Designing a minibinder against arsenate reductase

A cysteine in a loop near a cluster of arginines was the most distinctive residue of this site on arsenate reductase, an enzyme that reduces arsenate to arsenite. All structures and binding effects described here were computed with a model, and none was measured.

Target sequence: MTDFPVTIYHNPDCGTSRNVLAMIEAAGYAPTVIDYRQTGWTREQLERLFAAIGLPARAMLRDKGTPAAELRLGDPALSDAALIDAMVAHPILVNRPIVATPRGTKLCRPSETVLPLLDRQPDRPDRPDRFVKEDGEIVLP

Starting binder, 83 residues: SEPFLTVEDREEVEGPYQDEIDDMPPEVYREFMRRVRRRARREYEREMRRLGRLSEEERRRLKARIFRKYLEEEMRRYRRERQ

A model of the two together, with the target as the first chain:
């Protein structure tokens, strides 16, 4: 289906990323799912995504659970270009998930921020129950 | 029924811990969050019975404070079990 393409840059080991994917699927989409840890990033791809999101690389840097500290990426003097170089070398450094649709591109943290990007909602008219996240919390439209 | 916290308050309270929570195996994540919510709702219900009427803003702030308390307690427990 290509009439409203939904792409998620996904980490299956991340709870937020799993909840976002589940919301997209519950809304009735068959998204393009990219495991960026396996495919990696190019500089051009990250530049395009960050520009579309409207955030600098610093805001997209994932610290905990990555080599960010070992690479001294906390230094505020580091340029966006230097941070992006590190992200290309170490894909796990990019915060997740990123979702792109015809309505825009966002870093979907918390997971509910994906909802404005979709032209359908996980609480579809043909479903008897409200969508419930992996941790048991109900999502309100 | 609605979520205990607003999305904004949940982000503020959970944000400092969100990466660590995200890395939990799904079963651990589900149990961790269920415990936080269960403990927070029980204390909130007790406080509402004791205090009586509060404004919507006062209720929101109370929920955030209680949720933060139990999130931090459960996070300390989780960290100890992993050491």
């Amino acid at each position: 289906m290509t009439d409203f393409p939904v792409t998620i840059y996904h980490n299956p080991d991340c709870g937020t990323s799993r909840n976002v994917l589940a919301m997209i699927e519950a809304a009735g989409y068959a998204p393009t799912v990219i495991d960026y840890r396996q495919t990696g990033w190019t500089r051009e791809q990250l530049e395009r995504l960050f520009a579309a999101i409207g955030l600098p690389a610093r805001a997209m840097l994932r610290d905990k659970g990555t080599p960010a500290a070992e690479l001294r990426l906390g230094d505020p003097a580091l340029s966006d270009a230097a941070l992006i170089d590190a992200m290309v070398a170490h894909p796990i450094l990019v915060n997740r998930p990123i979702v792109a649709t015809p309505r825009g591109t966002k870093l979907c943290r918390p997971s509910e921020t994906v909802l404005p990007l979709l032209d359908r909602q996980p609480d579809r008219p043909d479903r008897p129950d409200r969508f419930v996240k992996e941790d048991g919390e109900i999502v309100l439209p | 029924s609605e979520p205990f916290l607003t999305v904004e308050d949940r982000e503020e309270v959970e944000g400092p811990y969100q990466d660590e929570i995200d890395d939990m195996p799904p079963e651990v994540y589900r149990e961790f969050m269920r415990r936080v919510r269960r403990r927070a709702r029980r204390e909130y219900e007790r406080e509402m019975r004791r205090l009586g009427r509060l404004s919507e803003e006062e209720r929101r702030r109370l929920k955030a404070r209680i949720f933060r308390k139990y999130l931090e307690e459960e996070m300390r427990r989780y960290r100890r079990e992993r050491q």

That cysteine was the target's Cys14, and the arginines were its Arg62, Arg96 and Arg109. Each mutant was made from the parent sequence, the best design up to that point, and compared with it. All replacements were in the binder.

The first mutant changed serine 1 to phenylalanine, at a loop position that grazed target Ile138. It was inferior by the score and was dropped. The ring only brushed target Arg130 and Ile138, apparently finding no surface to settle against.

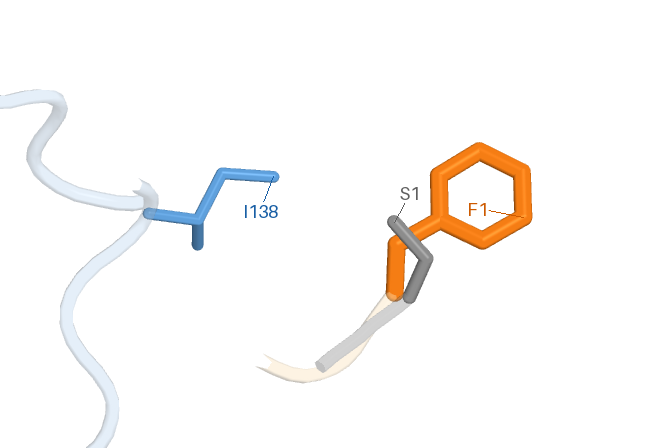
Serine 1 to phenylalanine near target Ile138, with the old side chain gray, the new one orange and target residues blue. Here and below, any dashes link polar atoms that lie close in one sampled model; the text goes by what most predictions agree on, which may be fewer bonds.

Aspartate 19 to lysine was paired with arginine 30 to lysine. Asp19, in helix 2, had formed salt bridges with target Arg96 and Arg109, while Arg30, in helix 3, lay against target Glu134. The pair was predicted to weaken binding greatly. No reliable pose emerged, plausibly because Lys19 brought positive charge to the arginines.

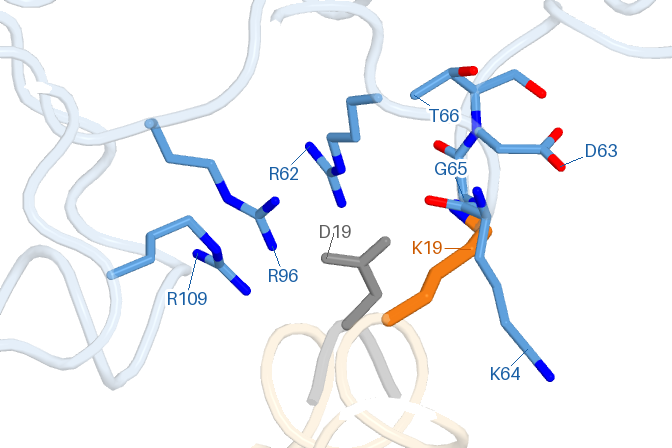
Aspartate 19 to lysine, overlaid on the parent's pose, near target Lys64, Arg96 and Arg109.

Aspartate 23 to threonine altered a helix 2 residue that was salt-bridged to target Arg62. The calculation strongly disfavored it and could not place the binder with confidence. As this was a lone replacement, the result suggested that a neutral hydroxyl could not stand in for the carboxylate.

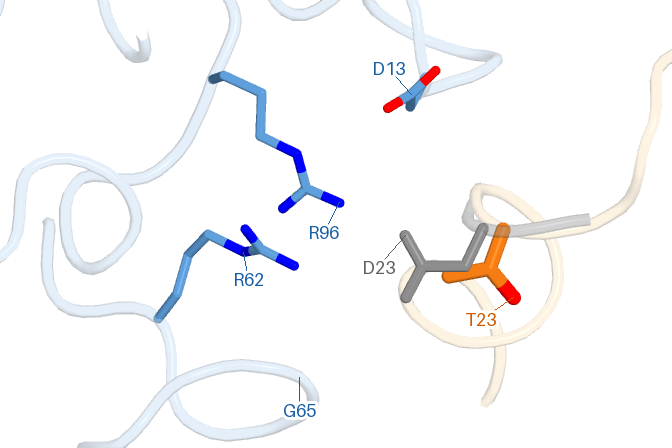
Aspartate 23 to threonine near target Arg62 and Arg96.

The next mutant combined glutamate 20 to tyrosine with tyrosine 29 to phenylalanine. Glu20, in helix 2, had paired with target Lys64, and Tyr29, in helix 3, rested on target Glu134 and Asp135. The predicted effect was strongly negative. Phe29 kept the same neighbors, while Tyr20 merely leaned on Lys64, which now paired with binder Asp23. Losing the Glu20 charge or the Tyr29 hydroxyl may have been responsible.

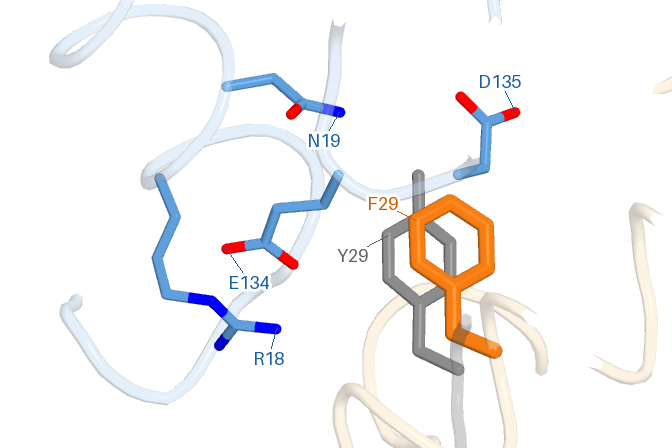
Tyrosine 29 to phenylalanine near target Glu134 and Asp135.

In helix 3, proline 26 to aspartate came with methionine 33 to serine. The proline had lightly touched target Arg18 and Glu134, and the methionine lay on target Asp135. This mutant was far inferior by the score, with an uncertain pose. Asp26 might have repelled Glu134, and serine was probably too short to replace the methionine's packing.

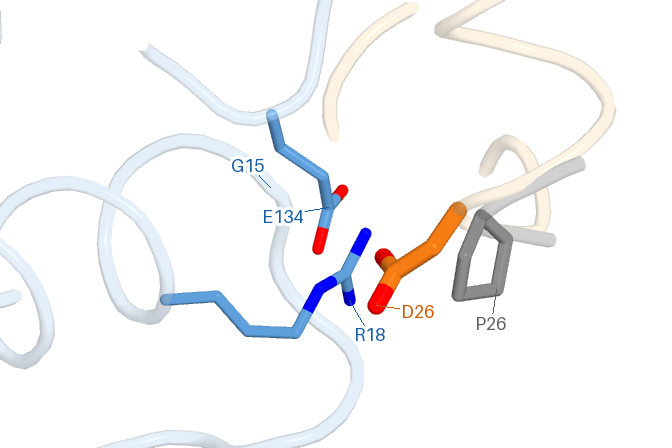
Proline 26 to aspartate, overlaid on the parent's pose, near target Arg18 and Glu134.

Arginine 30 to leucine and arginine 34 to asparagine changed residues that had, respectively, leaned on target Glu134 and skimmed Asp135. Together they were expected to hurt considerably. The model found no dependable arrangement, perhaps because helix 3 lost positive charge opposite an acidic loop.

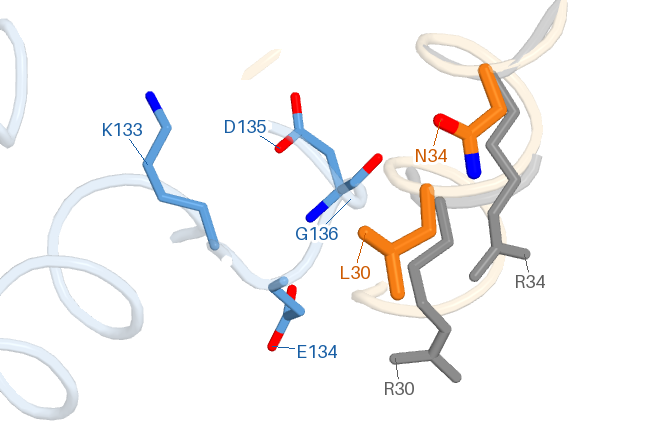
Arginine 30 to leucine and arginine 34 to asparagine, overlaid on the parent's pose, near target Glu134 and Asp135.

Glutamate 11 to histidine was tested with aspartate 22 to serine. Glu11, in helix 1, had sat against target Pro110. Asp22, in helix 2, packed against target Cys14 and Thr16, hydrogen-bonded to Gly15 and Thr16, and formed salt bridges with Arg96 and Arg109. The calculation favored this mutant, which became the parent sequence. His11 stayed on Pro110, while Ser22 kept the backbone bond to Gly15 and hydrogen-bonded to Thr16 and Arg109. Since salt bridges were lost, the contacts did not explain the gain. Removing an acid near target Glu112 may have contributed, but neither replacement was tested alone.

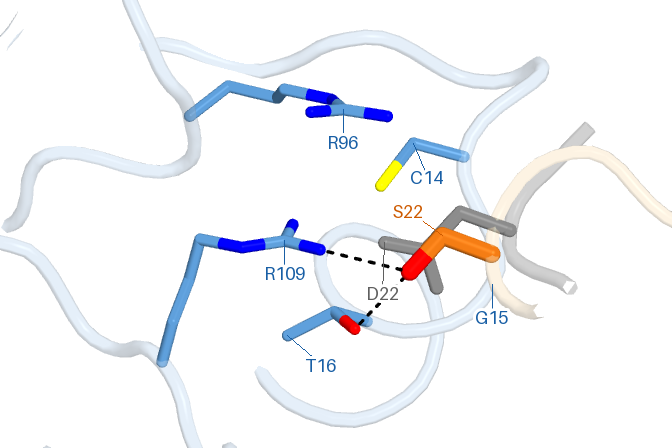
Aspartate 22 to serine near target Cys14, Gly15, Thr16, Arg96 and Arg109.

Arginine 10 to histidine accompanied glutamate 20 to isoleucine. In the new parent sequence, Arg10 of helix 1 formed salt bridges with target Asp135 and Glu137, despite lying near the like charge of Lys133, and Glu20 rested on target Lys64. Predicted binding weakened sharply, leaving no convincing pose. A short, mostly neutral histidine probably could not maintain the arginine's bridges.

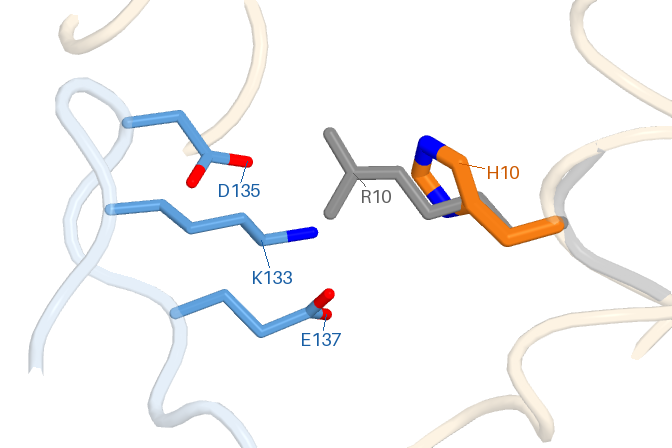
Arginine 10 to histidine, overlaid on the parent's pose, near target Lys133, Asp135 and Glu137.

Glutamate 20 to asparagine and serine 22 to alanine altered the contact with target Lys64 and the residue bonded to target Gly15, Thr16 and Arg109. The predicted effect was large and negative. The pose was unresolved, but alanine lacked an oxygen for side-chain hydrogen bonds, and asparagine lacked a charge to complement the lysine.

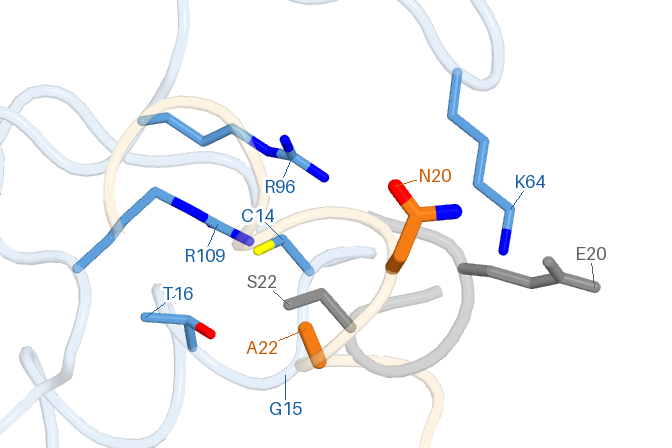
Serine 22 to alanine and glutamate 20 to asparagine near target Thr16, Lys64 and Arg109.

Serine 22 to glutamine was joined by aspartate 23 to tryptophan. The serine had bonded to target Gly15, Thr16 and Arg109, and the aspartate now bridged target Arg62 and Arg96. The pair was heavily disfavored by the calculation and yielded no trustworthy complex. Both side chains grew, possibly crowding the site just as an acid was removed.

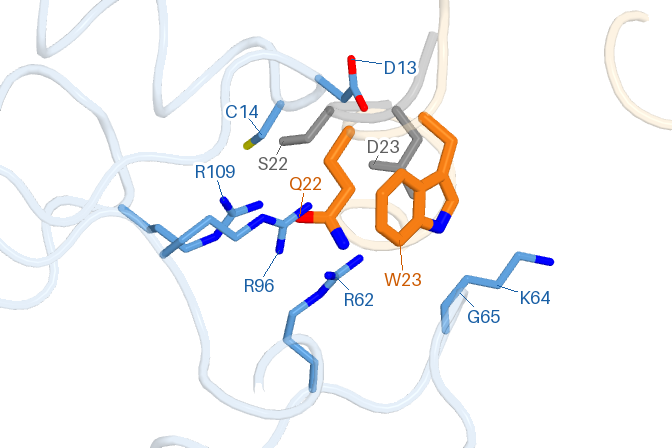
Serine 22 to glutamine and aspartate 23 to tryptophan, overlaid on the parent's pose, near target Cys14, Arg62, Arg96 and Arg109.

Glutamate 2 to leucine and proline 26 to tyrosine changed residues with only glancing contacts, the former with target Ile138 and the latter with target Arg18 and Glu134. They were expected to hurt badly, and the binder's placement became uncertain. Such faint contacts offered little explanation, though proline may have helped shape the start of helix 3.

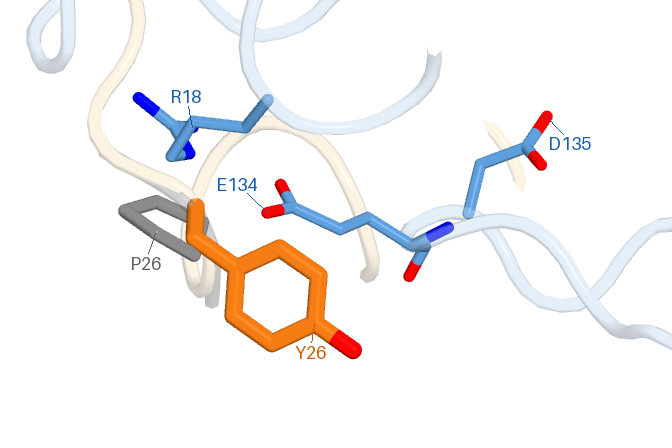
Proline 26 to tyrosine, overlaid on the parent's pose, near target Arg18 and Glu134.

Another mutant carried serine 22 to threonine and arginine 37 to methionine. Ser22 had bonded to target Gly15, Thr16 and Arg109, while Arg37, in helix 3, held target Asp135 through a salt bridge and a hydrogen bond to its backbone. By the score it was much inferior, and no firm pose was obtained. Methionine could supply neither of the arginine's interactions, and threonine's extra methyl may have fitted poorly.

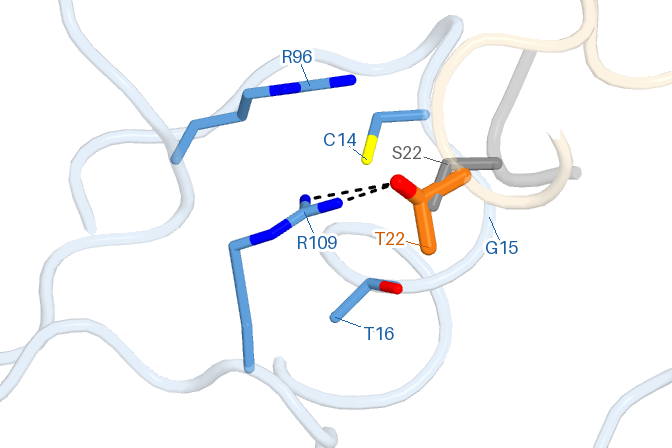
Serine 22 to threonine near target Gly15, Thr16 and Arg109.

Arginine 10 to methionine was combined with serine 22 to alanine, at the positions bridging target Asp135 and Glu137 and bonding to target Gly15, Thr16 and Arg109. The combination was predicted to weaken binding severely. It gave no credible pose, presumably because polar groups were stripped from separate parts of the interface.

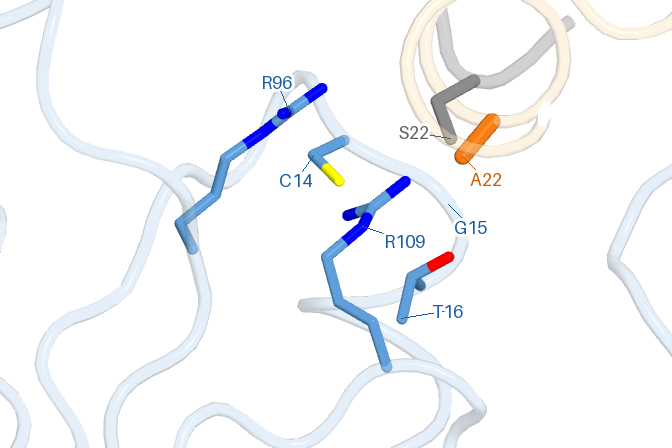
Serine 22 to alanine near target Gly15, Thr16 and Arg109.

Proline 3 to isoleucine went with valine 7 to alanine. Pro3, in the opening loop, had lain against target Glu137 and Leu140, and Val7, in helix 1, against target Pro110 and Glu112. The calculation disfavored the pair by a wide margin and left the pose in doubt. Alanine offered less packing surface, and the loop may have loosened without its proline.

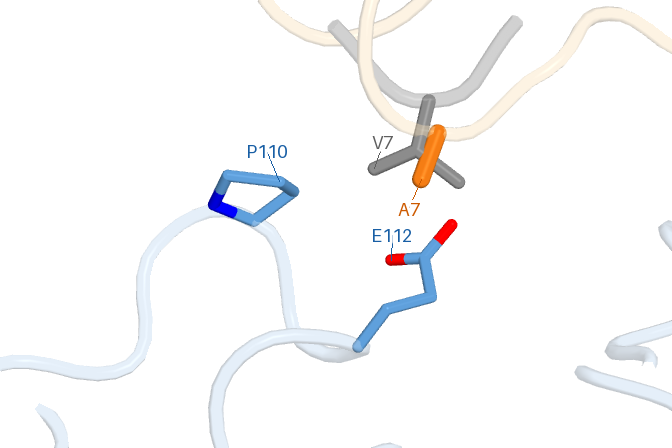
Valine 7 to alanine near target Pro110 and Glu112.

Tyrosine 29 to valine, made alone, replaced the ring resting on target Glu134 and Asp135. Its predicted effect was positive, and it was carried into the parent sequence. Val29 kept both neighbors, binder Pro26 settled against target Arg18 and Glu134, and binder Pro3 reached target Ile138. The smaller side chain may have let helix 3 sit closer, although binder Ser1 lost backbone bonds to target Gly136 and Ile138, and binder Glu20 left target Lys64.

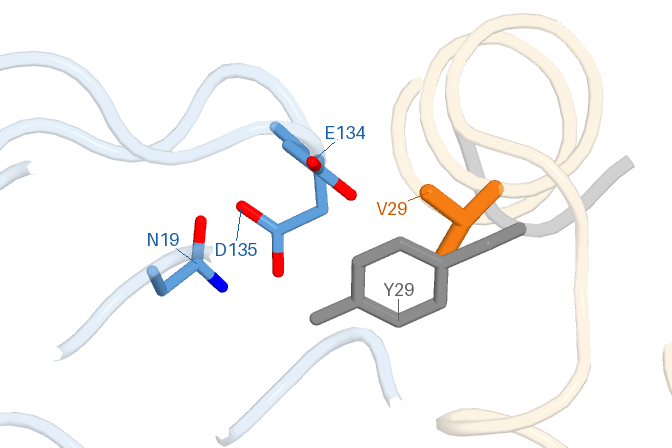
Tyrosine 29 to valine near target Glu134 and Asp135.

Proline 3 to alanine trimmed a residue now nestled against target Glu137, Ile138 and Leu140. This replacement was expected to hurt and was not kept. Ala3 only skimmed Glu137, and a new hydrogen bond from binder Gln18 to target Thr16 apparently did not make up for the lost packing.

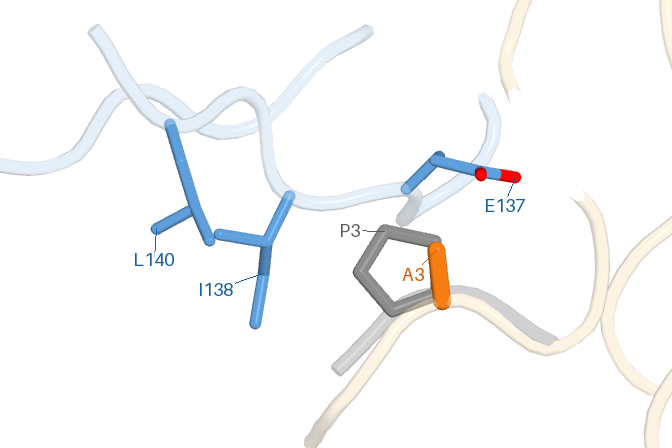
Proline 3 to alanine near target Glu137, Ile138 and Leu140.

Proline 3 to phenylalanine and proline 26 to tyrosine put aromatic rings where the prolines had met target Glu137, Ile138 and Leu140, and target Arg18 and Glu134, respectively. The mutant proved far inferior by the score, without a well-defined pose. Added bulk or lost backbone rigidity could have been the cause.

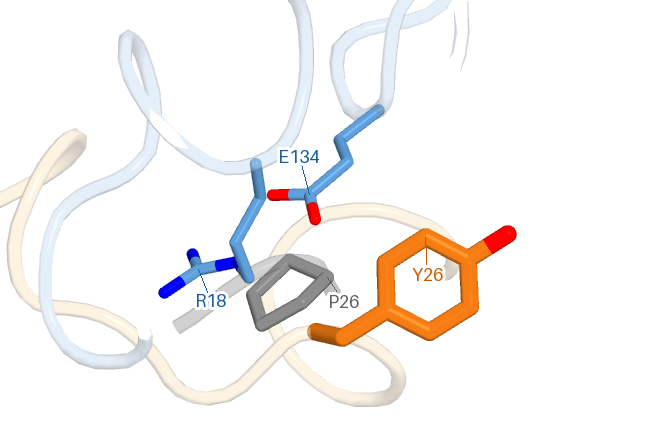
Proline 26 to tyrosine near target Arg18 and Glu134.

Proline 3 to aspartate was paired with glutamate 20 to proline. Pro3 had packed against target Glu137, Ile138 and Leu140, whereas Glu20 no longer had a consistent partner. A large loss of binding was predicted, with no reliable placement. Asp3 may have repelled Glu137, and Pro20 may have distorted helix 2.

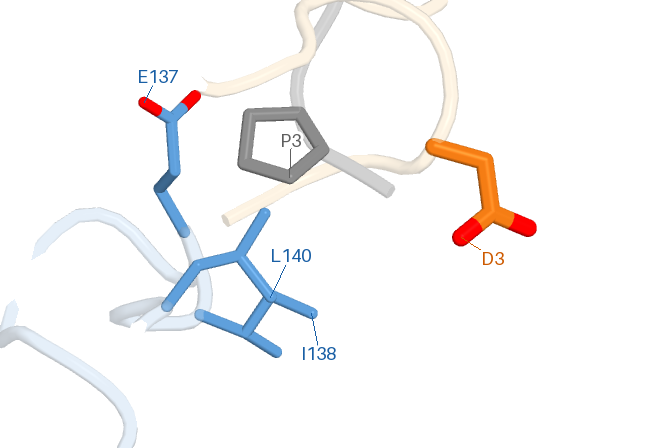
Proline 3 to aspartate, overlaid on the parent's pose, near target Glu137, Ile138 and Leu140.

Valine 7 to tryptophan came with serine 22 to aspartate. Val7 had touched target Pro110 and Glu112, and Ser22 had bonded to target Gly15, Thr16 and Arg109. The pair was predicted to strengthen binding and was adopted. Trp7 kept the valine's partners and also reached target Thr113, while Asp22 regained its original network, including the salt bridges to target Arg96 and Arg109. Broader packing and restored charge pairing were both plausible contributors.

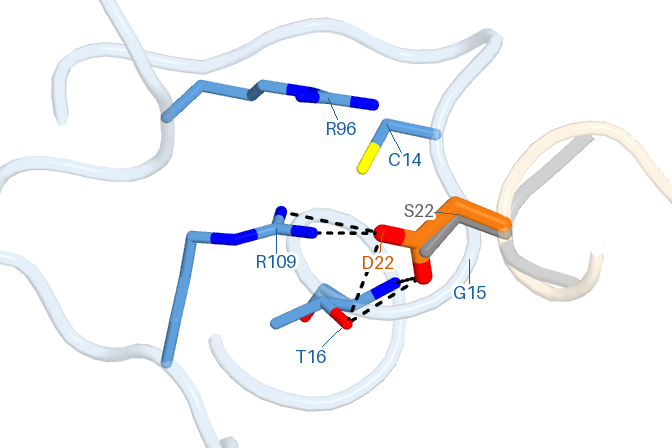
Serine 22 to aspartate near target Cys14, Gly15, Thr16, Arg96 and Arg109.

This mutant was the best design overall, far superior to the start by the score and with a confidently predicted interface. It retained valine 7 to tryptophan, glutamate 11 to histidine and tyrosine 29 to valine, with position 22 back at aspartate.

Final binder: SEPFLTWEDRHEVEGPYQDEIDDMPPEVVREFMRRVRRRARREYEREMRRLGRLSEEERRRLKARIFRKYLEEEMRRYRRERQ

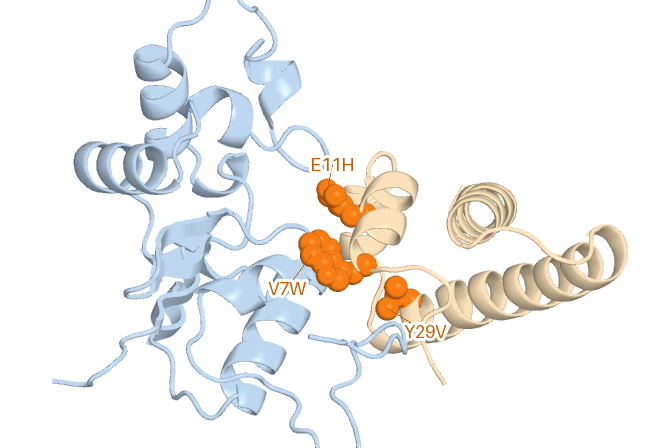
The final complex, with the target pale blue, the binder pale orange and side chains that differ from the start shown as orange spheres.

The predictions favored an acidic helix 2 facing the target's arginines, with Asp19 and Asp22 pairing with Arg96 and Arg109. Position 22 also bonded to target Gly15 and Thr16, and only aspartate or serine appeared there in favored designs. Asp23 was worth keeping, since replacing it alone was very costly, although it was not among the final contacts. Opposite the target's acidic loop, the predictions favored Arg10 and Arg37 for Asp135 and Glu137, with compact Val29 and Met33 packing alongside. Pro3 suited target Glu137 and Leu140, Pro26 suited Arg18 and Glu134, and Trp7 and His11 covered the surface around Pro110. The changes to avoid were neutralizing or reversing the paired charges, replacing either proline, and putting phenylalanine at position 1, though most of this evidence came from double mutants that could not single out one replacement.